A glutamate stands near the start of a helix otherwise rich in lysine and arginine. It marks the site addressed here on 4a-hydroxytetrahydrobiopterin dehydratase from Bacteroidota, and the binder was an antibody Fv. Every structure and every effect on binding came from prediction, and none from measurement.

The target: MWKESNNALYRKFEFKDFSEAFAFMTRVAMEAEKMNHHPRWTNVYNTVEVWLNTHDAGDTVTEKDHKLSARIDRLVKSE

The starting Fv: VH: QVQLVQSGAEVKKPGSSVKVSCKASGGSKYGLIIHWVRQAPGQGLEWMGGILFSSGAADYNQRFKGRVTITADESTSTAYMELSSLRSEDTAVYYCARFDVELPGAFALAYWGQGTLVTVSS VL: DIVMTQTPLSLSVTPGQPASISCRSSQSLLGLDGESDLHWYLQKPGQSPQLLIYFASDRFSGVPDRFSGSGSGTDFTLKISRVEAEDVGVYYCMQDLDDEYTFGQGTKLEIK

This is the structural model for those sequences.
């Protein structure tokens, strides 16, 4: 479940192992590039943390962030 | 159960402004976004812009740059669209529309207001 | 700018017969999840638009199964297997890939 706080949408994802986490990140990167809207994120082993906001809107949440969050959710479910 | 109720029809003179309201009820308030779409008589649908209620961030169709202002009052779940410097070609039905990010079909505009006719005539 | 082109712009159909409407985008609408950001709407006379199909092929709640969508990437089709009188109106495709929500020109469906 995504949380809106500190002017960002946030979600933590946990996977079986690093290979699955990296595959997820790769697919997210392709969706983000298609939208020209990119996350701030970290990966430690099987865990990926994602923060979404819009820098050009003064580092706040916009519809683009909600759209990217929804696309990320669909990628997790389709796997 | 999701409903969008818009303000009533308006008749305006060229050069004036109009402000149309759209009150949302039902559905999730998470990621609440209201879009505005207009339709001139006998013409197709034209997207004008949208606003995210939680941040007040609005996005606009560049064809309306400088003439349209979209705002929201989160406490009343009401969005407003103001179009300034009205011309006769702005005569149209103005719709508000939304989706629910927590339901299937997110970002497809599933829920529409009843439309507000704005007539610009001298 | 993504341009959405519908054909035909007008269609006259005998009740009970099929109808087919095409929509083409100037850019691919396909995501890596296999979904295309392409949606279909019907605007009946005097009414607001109503969502029929989302993500190219998924029927929205309450839409009869005689409506089906297909296609991927740039070319999409809406089919009505057996046109009924209540299907009269203008059909629009719409894309939301880059948040600029672009509609096709519309296809008017009439009963012969």
């Amino acid at each position: 479940m995504w949380k809106e706080s500190n002017n960002a949408l946030y979600r933590k994802f946990e996977f079986k192992d690093f290979s699955e986490a990296f595959a997820f990140m790769t697919r997210v990167a392709m969706e983000a590039e298609k939208m020209n809207h990119h996350p701030r994120w970290t990966n430690v082993y099987n865990t990926v943390e994602v923060w979404l906001n819009t820098h050009d809107a003064g580092d706040t949440v916009t519809e683009k962030d909600h759209k990217l969050s929804a696309r990320i959710d669909r990628l997790v479910k389709s796997e | 159960q999701v409903q969008l109720v818009q303000s009533g029809a308006e008749v305006k003179k060229p050069g004036s402004s109009v402000k149309v309201s759209c009150k949302a009820s039902g559905g999730s308030k998470y990621g609440l976004i209201i879009h505005w779409v207009r339709q001139a008589p006998g013409q197709g649908l034209e997207w004008m812009g949208g606003i995210l209620f939680s941040s007040g961030a609005a996005d606009y169709n560049q064809r309306f740059k400088g003439r349209v202002t979209i705002t929201a009052d989160e406490s009343t779940s009401t969005a407003y669209m103001e179009l300034s410097s009205l011309r006769s070609e702005d005569t149209a039905v103005y719709y508000c529309a939304r989706f629910d990010v927590e339901l299937p079909g997110a970002f497809a505009l599933a829920y529409w207001g009843q439309g507000t006719l704005v007539t610009v005539s001298s | 700018d993504i341009v959405m082109t519908q054909t035909p712009l007008s269609l006259s159909v005998t009740p009970g017969q099929p109808a087919s409407i095409s929509c083409r985008s100037s850019q691919s609408l396909l995501g890596l999840d296999g979904e295309s950001d392409l949606h279909w709407y019907l605007q009946k006379p005097g009414q607001s638009p109503q969502l029929l199909i989302y993500f190219a092929s998924d029927r929205f709640s309450g839409v009869p199964d005689r409506f089906s969508g297909s296609g991927s990437g740039t070319d999409f089709t809406l089919k009505i297997s057996r046109v009924e009188a209540e299907d009269v109106g203008v059909y629009y495709c719409m894309q939301d890939l880059d948040d600029e929500y672009t509609f096709g020109q519309g296809t008017k469906l009439e009963i012969k």

Numbering runs sequentially along each chain, with no antibody scheme. Residues marked heavy or light are the binder's, and the others are the target's. At the start, heavy His35 and light Tyr101 hydrogen-bonded to that glutamate, Glu63, while light-chain aspartates paired with Arg71 and Arg74.

## Mutant 1

Against the starting design, heavy S55V, F99G and F107S together were predicted to bind far worse. Heavy Ser55 had hydrogen-bonded to the Val61 backbone, heavy Phe99 had grazed Glu63, and heavy Phe107 had rested against His66, Lys67 and Ala70. The mutant could not be placed reliably, and no single mutation could be blamed.

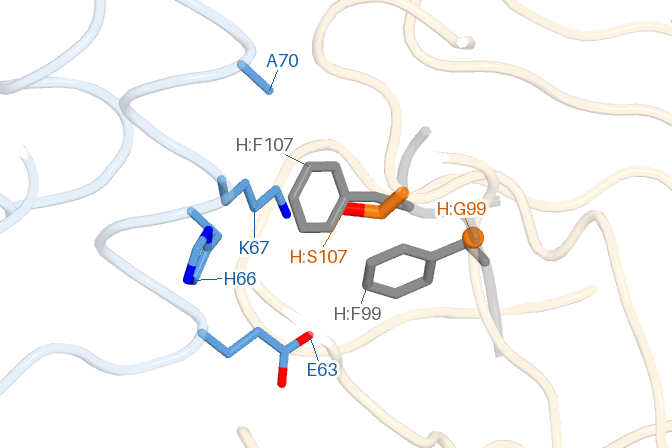
Heavy F107S and F99G, with old side chains gray, new ones orange, and the target's Glu63, His66, Lys67 and Ala70 blue. Each close-up shows one of several predicted models, with close polar atoms joined by dashes; a bond that most other predictions lack is treated as absent in the text.

## Mutant 2

Next came heavy S55T, with essentially no change in predicted binding. Threonine kept the hydrogen bond to the Val61 backbone, as a hydroxyl side chain can, and added packing against that valine to no evident benefit. Serine stayed.

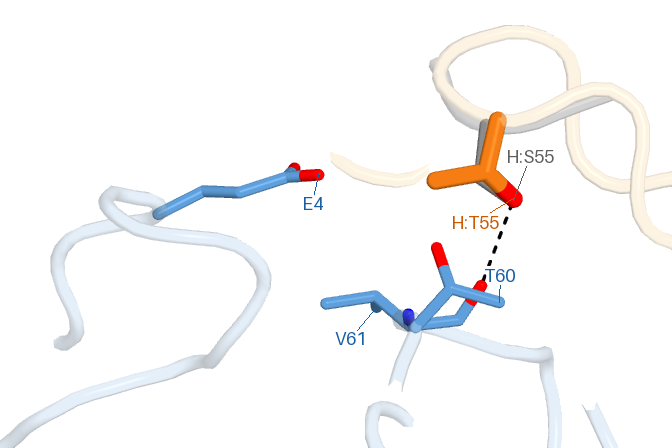
Heavy S55T beside the target's Glu4, Thr60 and Val61.

## Mutant 3

For heavy L52I with light E35Y and D96K, the computed verdict was a greatly impaired binder. Heavy Leu52 had lain against Val61, Thr62 and His66, light Glu35 had brushed Arg74, and light Asp96 had made a backbone hydrogen bond to Lys67. No dependable complex emerged, so repulsion between the new lysine and Lys67 is only one possible cause.

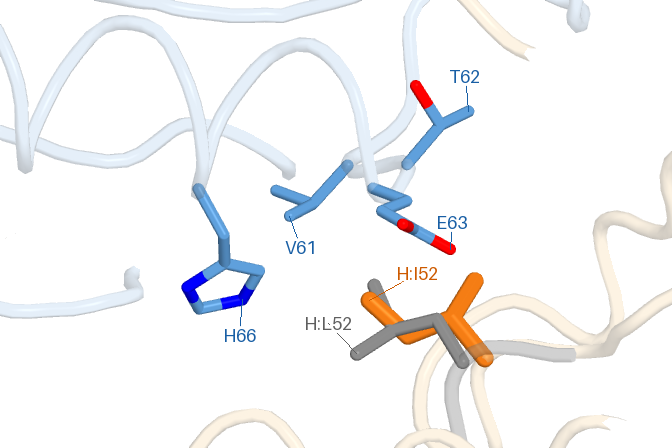
Heavy L52I among the target's Val61, Thr62, Glu63 and His66.

## Mutant 4

Compared with the starting design, light L32I was predicted to bind better. Leucine had touched Arg27, Met30 and Glu31. Isoleucine gave up Arg27 but kept the rest, including a backbone hydrogen bond to Glu31, and light Tyr101 gained packing against Glu63. The differently branched side chain may have seated the light chain better. This became the best design so far.

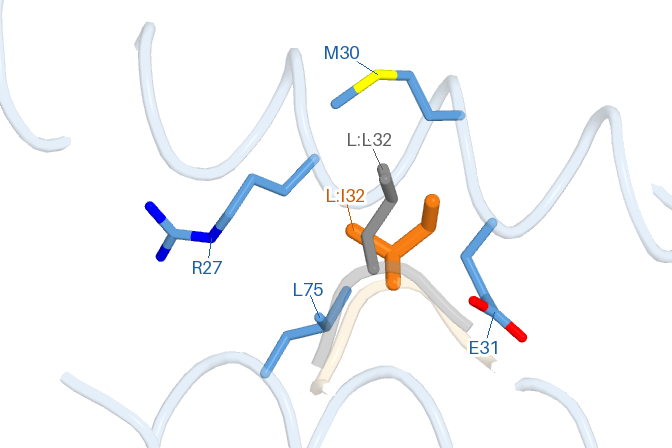
Light L32I with the target's Arg27, Met30, Glu31 and Leu75.

## Mutant 5

Heavy S55A and F107L were combined with light F55Y, and predicted binding declined steeply. The mutations removed the hydroxyl facing Val61, replaced the ring lying across Glu63, His66, Lys67 and Ala70, and added a hydroxyl to the ring against Arg74. There was no trustworthy model to show which contacts survived.

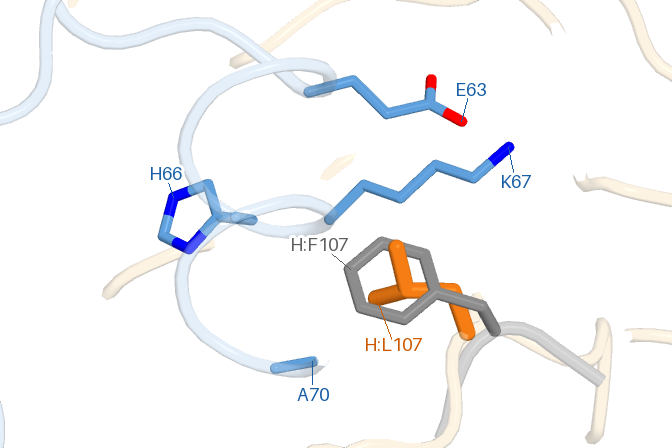
Heavy F107L facing the target's Glu63, His66, Lys67 and Ala70.

## Mutant 6

Heavy G31L with light G31R and D99R gave a severely impaired binder in the prediction. Heavy Gly31 had skimmed His66, light Gly31 had skimmed Glu31 and Lys34, and light Asp99 had formed a salt bridge with Lys64. Added arginines plausibly suited this basic surface poorly, but the mutant's placement was too uncertain to tell.

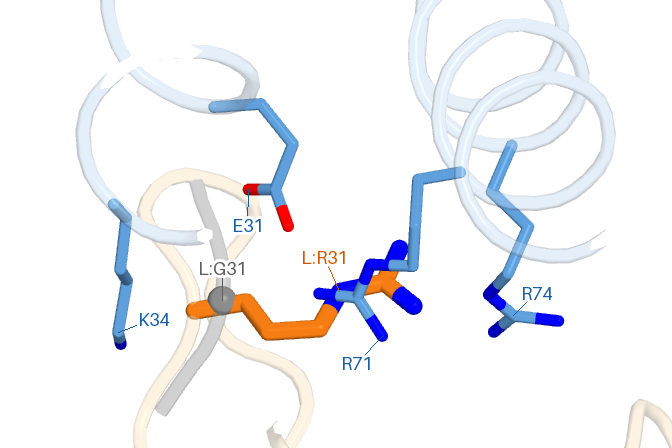
Light G31R, overlaid on the earlier pose, near the target's Glu31, Lys34, Arg71 and Arg74.

## Mutant 7

Versus the best design so far, light D96Y was expected to bind worse. Tyrosine kept the backbone hydrogen bond to Lys67, leaned on that lysine and hydrogen-bonded to Glu63, while light Tyr101 lost its packing there. The new contacts apparently did not repay that disturbance, or the loss of a negative charge beside Lys67.

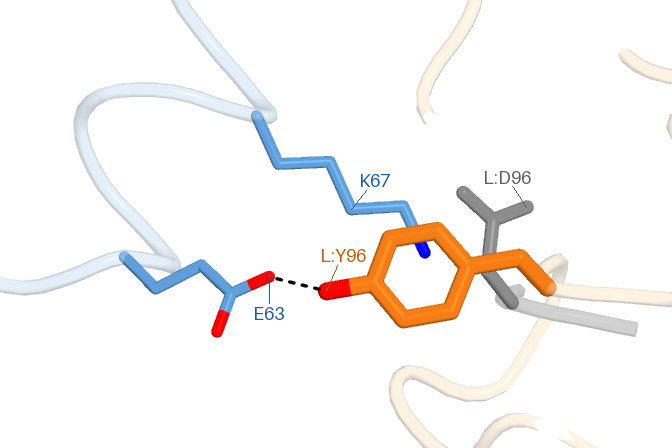
Light D96Y beside the target's Glu63 and Lys67.

## Mutant 8

Light L97E left computed binding about where it was. Leucine's packing against Lys34 became a salt bridge. Elsewhere, light Asp37 gained a bridge to Arg74 and heavy Ser55 lost touch with Thr60. Gains and losses may have cancelled, and the mutant was set aside.

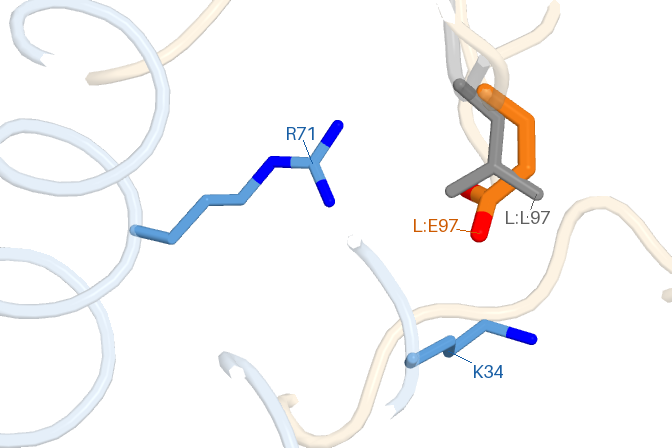
Light L97E with the target's Lys34 and Arg71.

## Mutant 9

For light L30V, G31L and L97E, the predicted verdict was an improved binder. Light Val30 preserved the backbone hydrogen bond to Lys34. Light Leu31 reached Arg71, where glycine had offered no side chain, and light Glu97 now bridged both Lys34 and Arg71. Since L97E alone had been neutral, the gain seemed to need one or both of its companions. All three were carried forward.

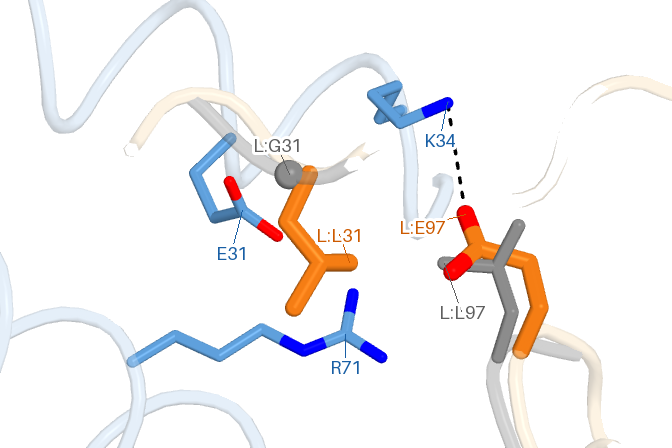
Light L97E and G31L near the target's Glu31, Lys34 and Arg71.

## Mutant 10

Heavy Y30H with light S28N and D37G was modelled as binding far worse than the best design so far. Heavy Tyr30 had sat against His66, light Ser28 had just reached Lys34, and light Asp37 had paired with Arg71. Losing that salt bridge may have contributed, though no credible arrangement was found for the mutant.

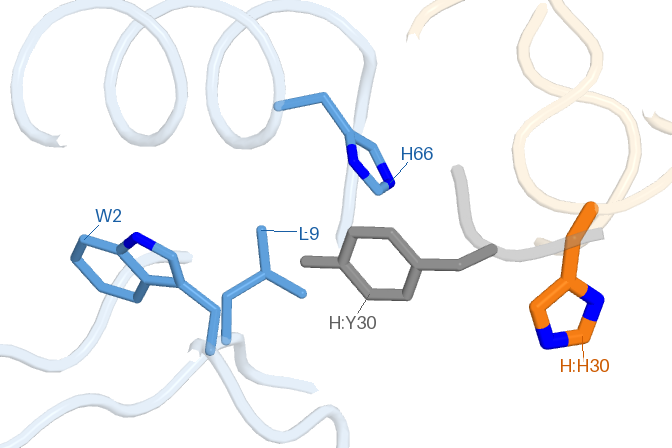
Heavy Y30H near the target's Trp2, Leu9 and His66.

## Mutant 11

Light E100P brought a decline in predicted binding. Neither residue made lasting contact with the target, yet the salt bridges from light Glu97 to Arg71 and light Asp99 to Lys64 disappeared. Proline restricts the backbone and probably shifted the loop carrying those acids.

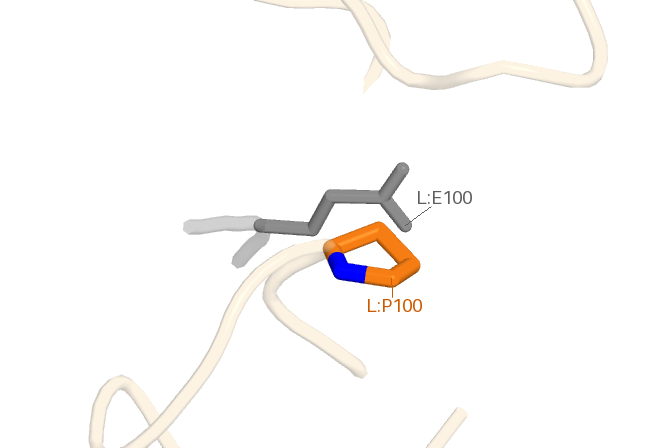
Light E100P, with no target residue near enough to draw.

## Mutant 12

The computed verdict on heavy Y30T was an impaired binder. Tyrosine had covered His66, whereas threonine, presumably too short, held no stable contact. New packing between heavy Phe99 and Glu63 did not appear to compensate.

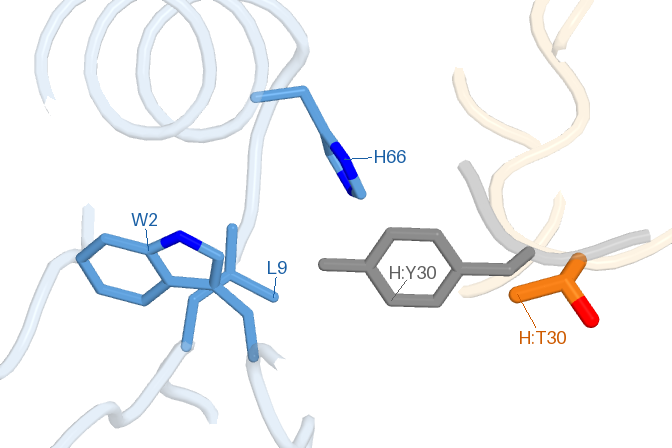
Heavy Y30T near the target's Trp2, Leu9 and His66.

## Mutant 13

Tried again on the best design so far, heavy S55T was predicted to bind about equally well. Once more the hydrogen bond to the Val61 backbone survived and packing against that valine was added. Serine was retained.

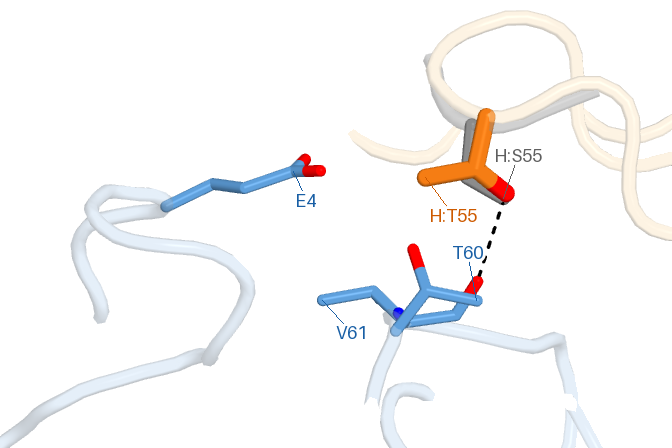
Heavy S55T with the target's Glu4, Thr60 and Val61.

## Mutant 14

With light D33E, modelled binding declined. Aspartate had formed a salt bridge with Arg74, but glutamate lay against Leu75 instead. The charge was the same, so the extra methylene likely carried the carboxylate out of position.

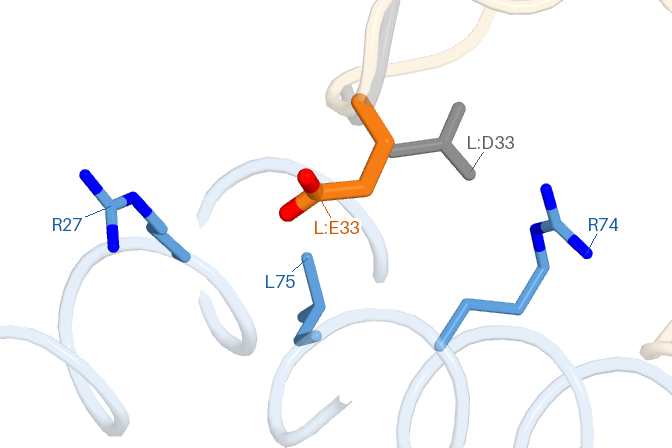
Light D33E among the target's Arg27, Arg74 and Leu75.

## Mutant 15

Light Y101M yielded a weaker predicted binder. Tyrosine had both hydrogen-bonded to Glu63 and pressed against it, while methionine, lacking a hydroxyl, kept no consistent contact. Heavy Asp59 no longer sat close to the like charge of Glu63, but that relief was apparently too small.

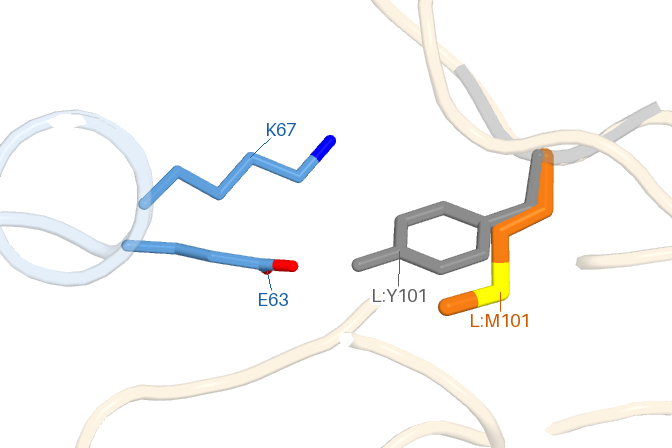
Light Y101M beside the target's Glu63 and Lys67.

## Mutant 16

Light D33Y, D96S and D99Y together were expected to bind worse than the best design so far. The aspartates had bridged to Arg74, Lys67 and Lys64, respectively. Now light Tyr33 rested on Arg74 and Leu75, light Ser96 kept only the backbone bond to Lys67, and light Tyr99 met Met35, Lys64 and Lys67. Light Glu97 also traded its Arg71 bridge for a backbone hydrogen bond. Aromatic packing seemed a poor substitute for charge pairing here.

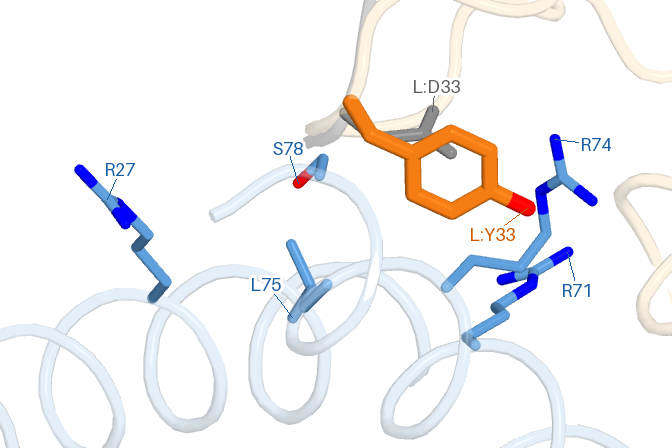
Light D33Y near the target's Arg27, Arg71, Arg74 and Leu75.

## Mutant 17

Heavy F107N caused a large decline in predicted binding. Phenylalanine had spanned Glu63, His66, Lys67 and Ala70, but asparagine reached only Lys67, and a new bridge from light Asp96 to Arg71 did not rescue it. This suggested that the broad ring mattered, and that its loss contributed in mutants 1 and 5.

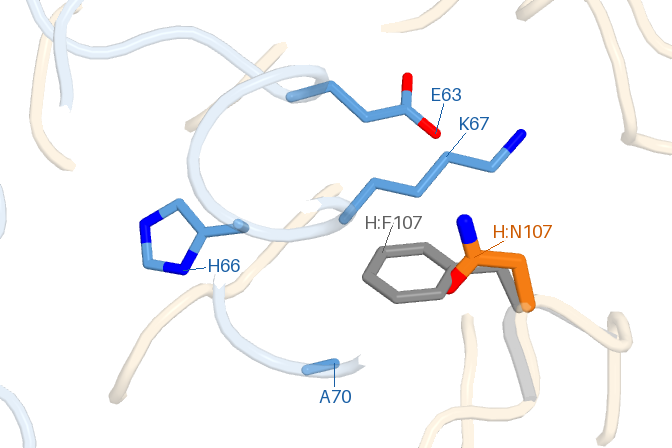
Heavy F107N facing the target's Glu63, His66, Lys67 and Ala70.

## Mutant 18

For heavy P104G with light E35A and Y101R, the computed verdict was an improved binder. Heavy Gly104 kept the backbone hydrogen bond to Arg74, while light Ala35 gave up a salt bridge to it. Light Arg101 replaced tyrosine's contacts with a salt bridge to Glu63, although it approached the positive Lys67. Light Glu97 exchanged its Arg71 bridge for a backbone hydrogen bond. Pairing with Glu63 may have outweighed the costs, but none of these mutations was tested alone. All were kept.

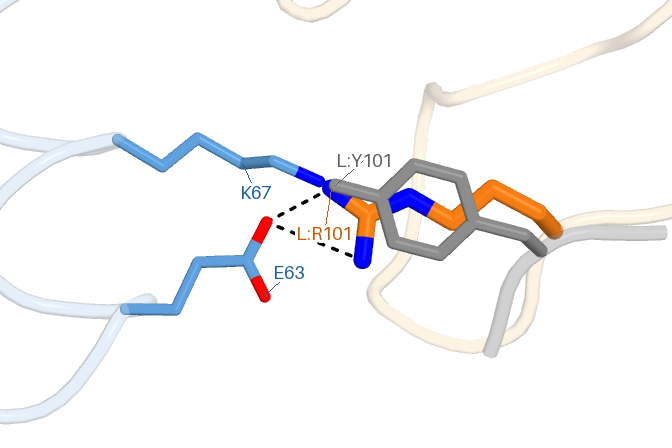
Light Y101R beside the target's Glu63 and Lys67.

## What the target wants

Mutant 18 was the best design overall: VH: QVQLVQSGAEVKKPGSSVKVSCKASGGSKYGLIIHWVRQAPGQGLEWMGGILFSSGAADYNQRFKGRVTITADESTSTAYMELSSLRSEDTAVYYCARFDVELGGAFALAYWGQGTLVTVSS VL: DIVMTQTPLSLSVTPGQPASISCRSSQSLVLIDGASDLHWYLQKPGQSPQLLIYFASDRFSGVPDRFSGSGSGTDFTLKISRVEAEDVGVYYCMQDEDDERTFGQGTKLEIK

It carried heavy P104G and light L30V, G31L, L32I, E35A, L97E and Y101R. It was predicted to bind far better than the start, with moderate confidence in the modelled interface.

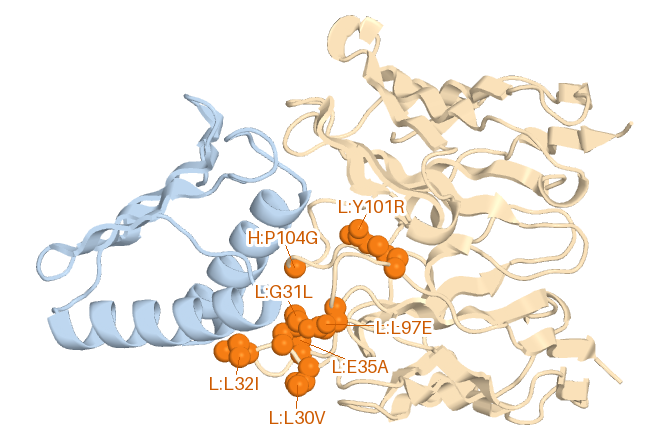
The final complex, with the target pale blue, the binder pale orange and side chains that differ from the start as orange spheres.

The predictions favored aromatic rings at heavy 107 and heavy 30, against His66 and its surroundings, and accepted serine or threonine at heavy 55 beside Val61. At light 101 they favored a side chain able to bond with Glu63, either tyrosine or, in combination, arginine. At light 32 they preferred isoleucine against Met30 and Glu31, and leucine at light 31 was part of a favored combination.

Toward Lys34, Lys64, Lys67, Arg71 and Arg74, the favored design presented acids at light 33, 37, 96, 97 and 99, with aspartate preferred over glutamate at light 33. The predictions argued against trading the aspartates at light 33, 96 and 99 for aromatic residues and, less certainly, the last two for basic ones. They also disfavored proline at light 100 and, most strongly among single mutations, giving up the ring of heavy Phe107.